# Reading the interface of a minibinder against RimI

Our target is the ribosomal protein S18 acetylase RimI from Gemmobacter.

Target sequence: MRDAVAADAAAIASFHTRIWQQTYRDLAPPEAIARLDVGHRLRQWERVLRDPPTQAAILAETCGAIAGLVSFGATDTPVYDGRAELSHLYVAPDHRGRGLGRQLLAMAHGRLMAAGFPGMGLAVVRGNHAARAFYAALGGIEAAAFADPGPLWKSDNLLVVWGATPPGPSQ

Starting binder: GKTYRLDLKRVGDTVDVKIYEEDGTLFKSFDLSDQDVEDVMNDVIENGGLDLENPKPPEYTYILTEEQAKLIALQMKYMAYGGY

Every structure and effect here comes from a model that predicts and scores the interface, not from measurement.

## 1. R10K+Y78R

Our first mutant, R10K+Y78R, ranked better than the starting design and became the reference. Position 10, in the first strand, had no lasting target contact either way. In the second helix, Y78 had rested against target P149, its backbone hydrogen-bonded to target Q44. Arginine kept both, adding a salt bridge to target D148 and a hydrogen bond to the neighboring G150 backbone. That charge pairing is the likelier explanation, although the edits came together.

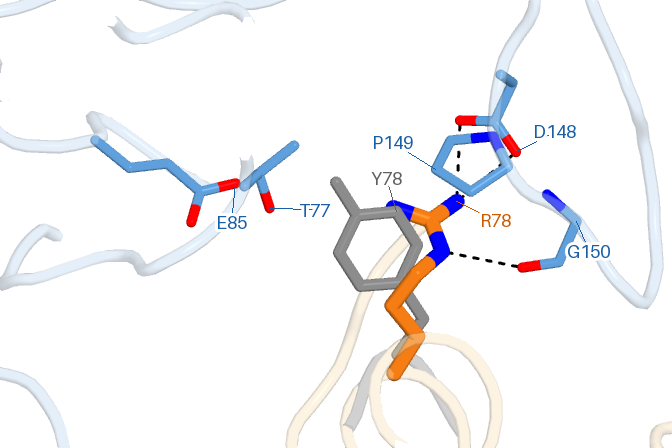
Y78R near target T77, E85, D148, P149 and G150, with the old side chain gray, the new one orange and target residues blue. These views use one predicted model apiece and draw its polar contacts as dashes; the text goes by what most predictions agree on, which may be fewer bonds.

## 2. Q75R+Y84H

Q75R+Y84H came out behind in the prediction. In the second helix, R75 preserved glutamine's hydrogen bond to the target's P149 backbone, but brought positive charge near target K154. At the binder's tip, Y84 had nestled among target W20, L36, L152 and W153, hydrogen-bonding to D148 and nearby backbone. Histidine left that pocket for a backbone bond with target S87. Repulsion, the vacated pocket or both could be responsible.

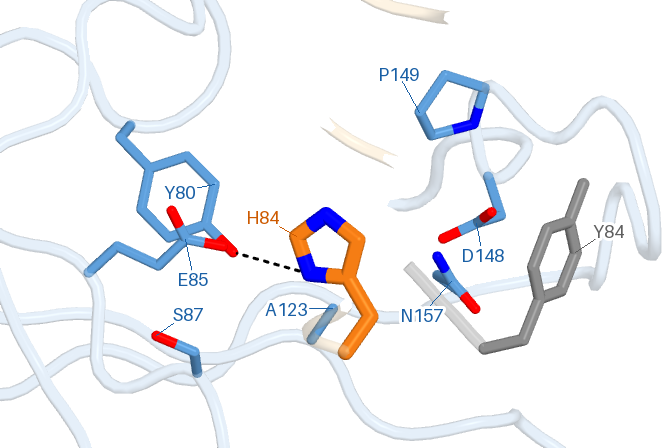
Y84H, with the old binder laid onto the new pose, near target residues including E85, S87 and D148.

## 3. V44T

With V44T, predicted affinity increased, and we carried the edit forward. It added a hydroxyl in the first helix, where neither side chain held a steady target contact. Binder G82 did gain a backbone hydrogen bond to target H88, but the contacts offer no direct explanation.

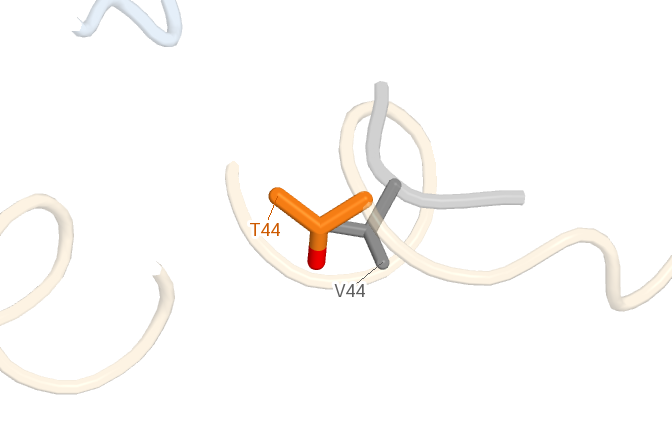
V44T, with no target residue close enough to draw.

## 4. Y84T

Y84T was inferior to the reference by the score. Here we see the terminal residue changed alone. Threonine lay against target A123 in a shifted pose, giving up tyrosine's packing around target W20 and W153 and its hydrogen bonds. As with histidine, a smaller side chain seemed unable to hold that pocket.

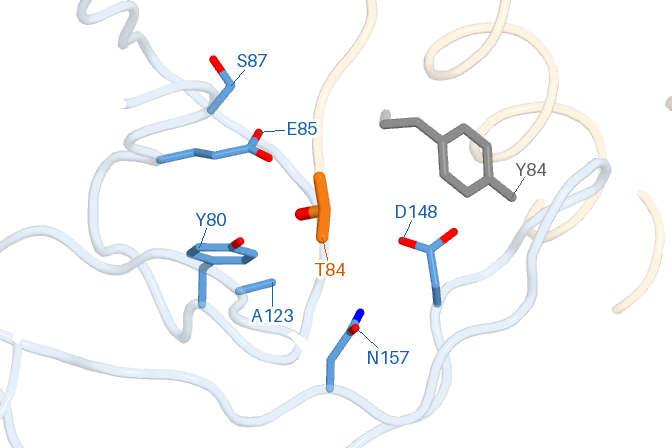
Y84T, with the old binder laid onto the new pose, near target residues including S87, A123 and D148.

## 5. Y81W

The edit Y81W ranked worse. In the second helix, Y81 had lain against target R47, V48 and T54. Tryptophan kept V48, reached target W45, S71 and H88, and hydrogen-bonded to Q55 and S87. That sounds attractive, but binder R78 lost its hold on target P149 and G150. The larger ring may have found new partners at the expense of the existing fit.

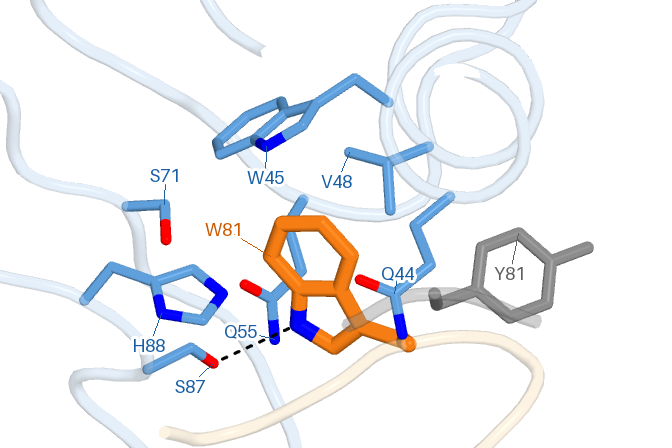
Y81W among target Q44, W45, V48, Q55, S71, S87 and H88.

## 6. L32I+D39N

L32I+D39N was computed to be unfavorable. Position 32, in the third strand, only grazed target R47 with either side chain. In the first helix, N39 still leaned on target L152, but the neutral amide could not keep aspartate's salt bridge to target R35. I suspect the lost charge, though neither edit was tested alone.

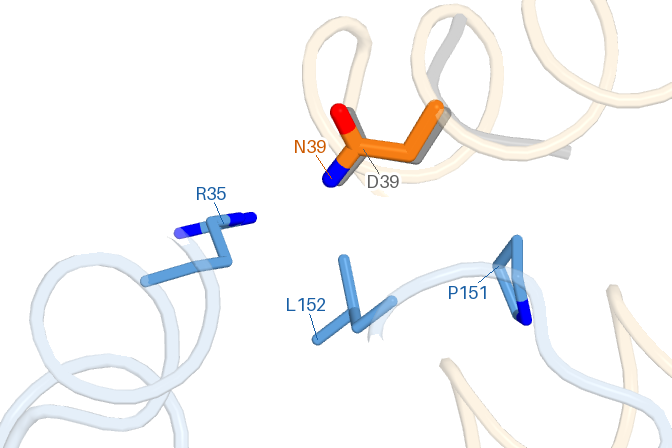
D39N beside target R35, P151 and L152.

## 7. L74P

L74P fell far behind the reference in the prediction. Leucine had sat against target P149, whereas the mutant could not be placed with confidence. Proline lacks the backbone NH that a helix relies on, so it may have distorted the second helix, which carries much of the interface.

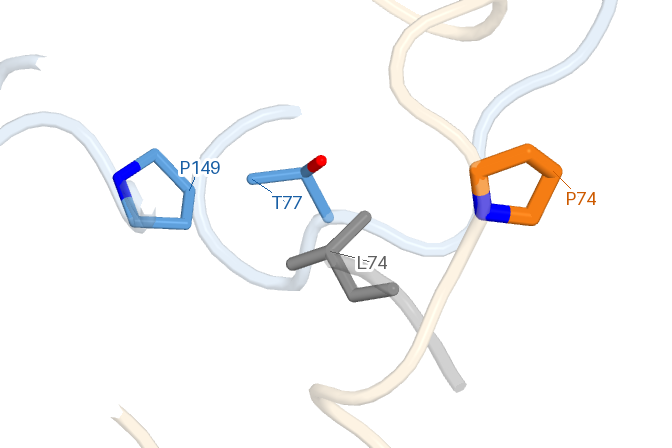
L74P, with the mutant laid onto the earlier design's pose, near target T77 and P149.

## 8. G83Y

Predicted affinity decreased sharply with G83Y. This glycine, in the terminal loop, had just brushed target Q44. Tyrosine settled against target E85, and binder G82 lost its backbone bond to target H88. The loop probably needed glycine's small size or flexibility here.

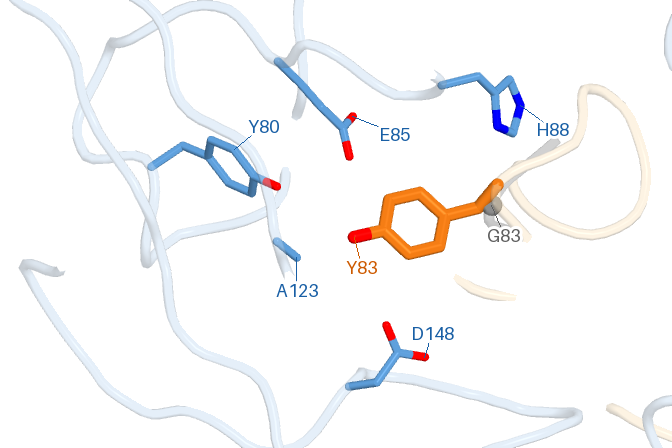
G83Y near target Y80, E85, H88, A123 and D148.

## 9. K28S

K28S ranked worse than the reference. From the third strand, lysine had formed a salt bridge with target D76, while the short, neutral serine found no steady partner. Binder R78 and M79 also lost their backbone bonds to target Q44, so the bridge may have helped seat the binder.

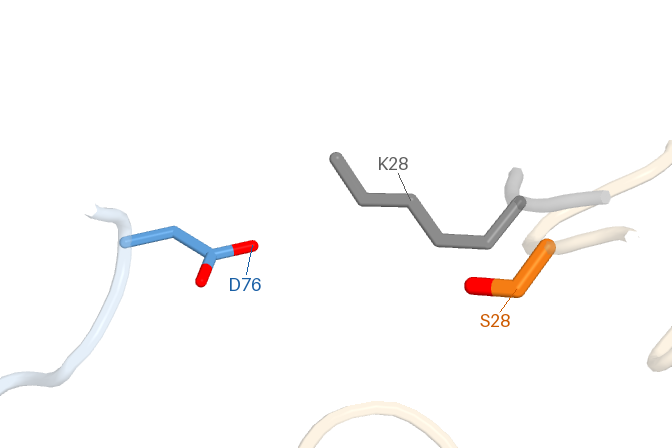
K28S and target D76.

## 10. R78Y

The reversion R78Y was far inferior by the score. Tyrosine lay against target D148 and P149, but supplied neither the salt bridge to D148 nor the hydrogen bond to G150. Since binder K10 stayed in place, this supports arginine as the useful edit in our first mutant.

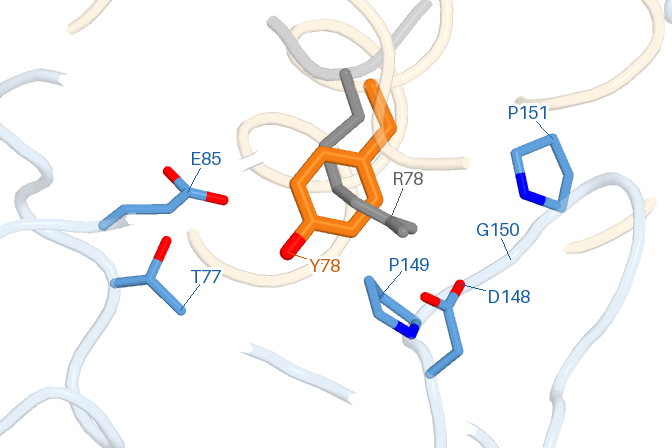
R78Y near target T77, E85, D148, P149, G150 and P151.

## 11. S33T+N47D

S33T+N47D came out ahead in the prediction, giving us a new reference. Both edits were in loops. S33 had only skimmed target R43 and R47, while threonine, with its extra methyl, packed against R43. Binder position 47 had no stable contact either way, although added negative charge might suit this arginine-rich surface. We cannot divide the credit. Notice that the mutant advanced despite losing binder G82's bond to target H88.

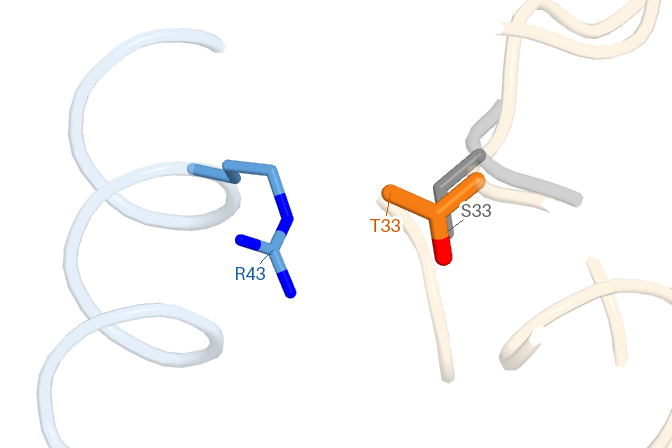
S33T beside target R43.

## 12. Y81W

On the updated reference, Y81W was again computed to be unfavorable. This time tryptophan kept only target V48 from tyrosine's partners, and binder R78 and Y84 both lost hydrogen bonds to the target's G150 backbone. With different contacts but the same outcome, the larger ring looked like a poor fit.

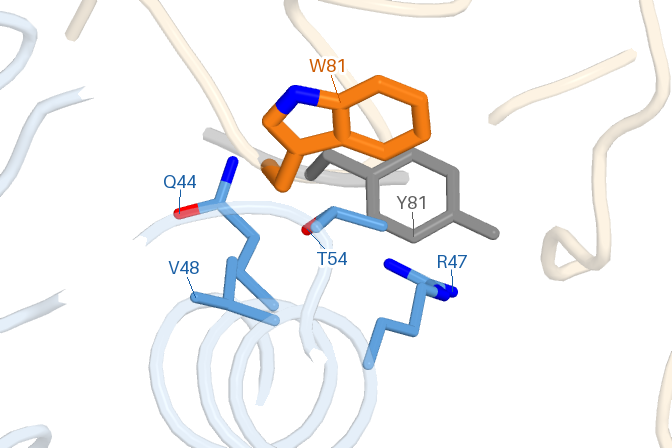
Y81W near target Q44, R47, V48 and T54.

## 13. R78Y

Revisiting R78Y decreased predicted affinity, though less severely than before. Tyrosine retained the contacts with target Q44 and P149, but again gave up the D148 salt bridge and the G150 hydrogen bond. Binder Y84 also lost bonds to target W20 and G150, suggesting that arginine helped organize the terminal pocket.

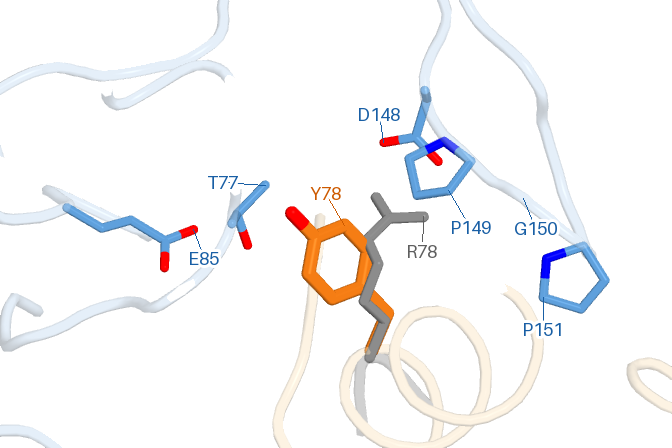
R78Y with target T77, E85, D148, P149, G150 and P151.

## 14. Q35E+Y81H

Q35E+Y81H ranked far worse. In the first helix, glutamate kept glutamine's packing against target R35 and added a salt bridge. Meanwhile, the smaller H81 made only glancing contact with target Q44, V48 and Q55, and binder Y84 lost its hydrogen bond to target D148. Losing tyrosine's packing at position 81 plausibly outweighed the new bridge, but the pair cannot tell us how E35 would fare alone.

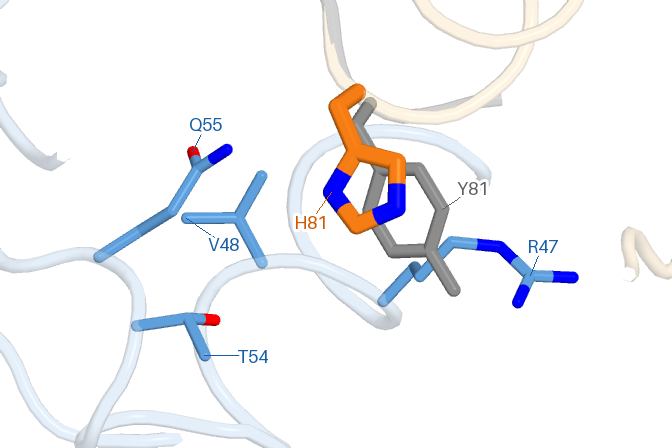
Y81H near target R47, V48, T54 and Q55.

## 15. G82S

By the score, G82S was inferior. In the terminal loop, glycine had lightly touched target Q44 and H88, and serine made a backbone hydrogen bond to H88. However, binder Y81 slipped off target T54, and binder R78 lost its bond to target G150. Even a small side chain may have bent this loop away from its preferred shape.

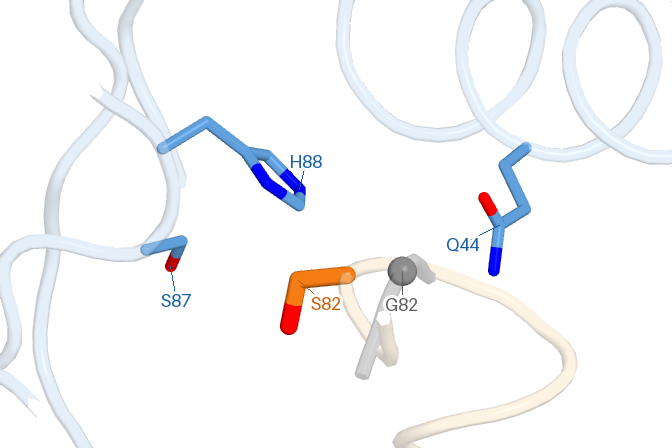
G82S beside target Q44, S87 and H88.

## 16. L74P+Y81R

L74P+Y81R came out far behind in the prediction. P74 still touched target P149, as leucine had. R81 abandoned tyrosine's patch to lie against target Q55, hydrogen-bond to the A74 backbone and form a salt bridge with E85. Binder D31 lost its bond to target R47, and binder R78 lost target Q44 and P149. Proline had already been very costly alone, so arginine's share remains unclear.

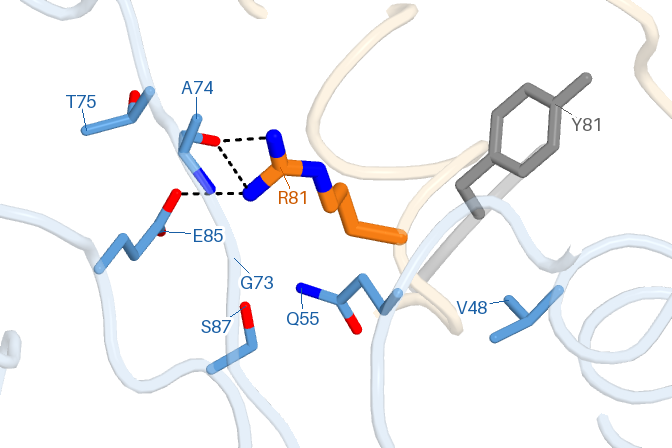
Y81R near target V48, Q55, G73, A74, T75, E85 and S87.

## 17. P57R

P57R was computed to be favorable, and we kept it. It replaced a rigid loop residue with a flexible, charged one, but neither made steady contact with the target. The contacts leave this gain unexplained.

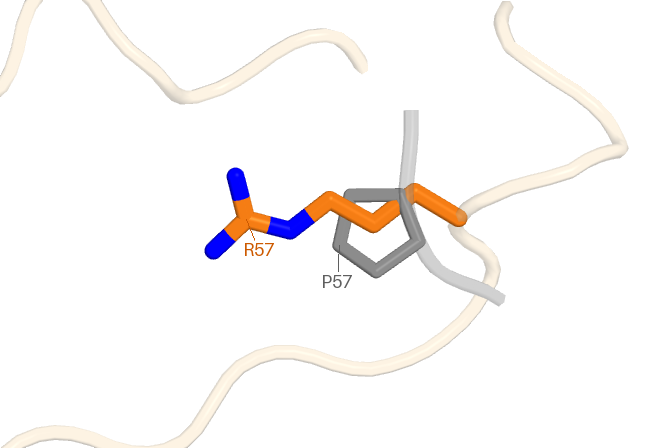
P57R, with no target residue near enough to draw.

## The final design and what RimI wants

That mutant was the best overall, carrying R10K+S33T+V44T+N47D+P57R+Y78R. It ranked far better than the start, with a confidently predicted interface.

Final binder: GKTYRLDLKKVGDTVDVKIYEEDGTLFKSFDLTDQDVEDVMNDTIEDGGLDLENPKRPEYTYILTEEQAKLIALQMKRMAYGGY

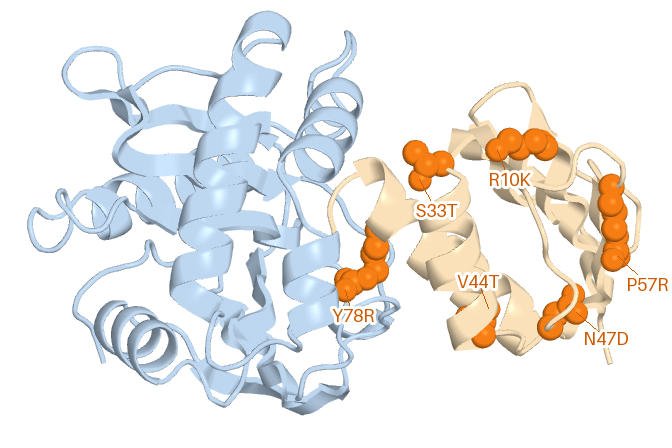
The final complex, with the target pale blue, the binder pale orange and side chains that differ from the start as orange spheres.

So what should we take home? The predictions favor an intact second helix laid against the target's D148–W153 loop. There, binder L74 and M79 supply hydrophobic packing, Q75 a backbone-directed hydrogen bond, and R78 a long, positive side chain that reaches target D148. They also favor tyrosine at binder position 81, against target R47, V48 and T54, and at position 84, among target W20, L36, L152 and W153, with glycines at 82 and 83 between them.

Around that core, the modelled interface pairs the binder's acidic D36 and D39 with target R35, and D43 with target K154, while binder T33 rests on target R43. Lysine was preferred to serine at binder position 28, although its salt bridge was absent from the final prediction.

The predictions argue against proline at binder position 74, side chains on the terminal loop's glycines, tryptophan at 81 and smaller residues at 84. Above all, they did not reward a new salt bridge or hydrogen bond when it came with a loosened grip at binder positions 78, 81 or 84.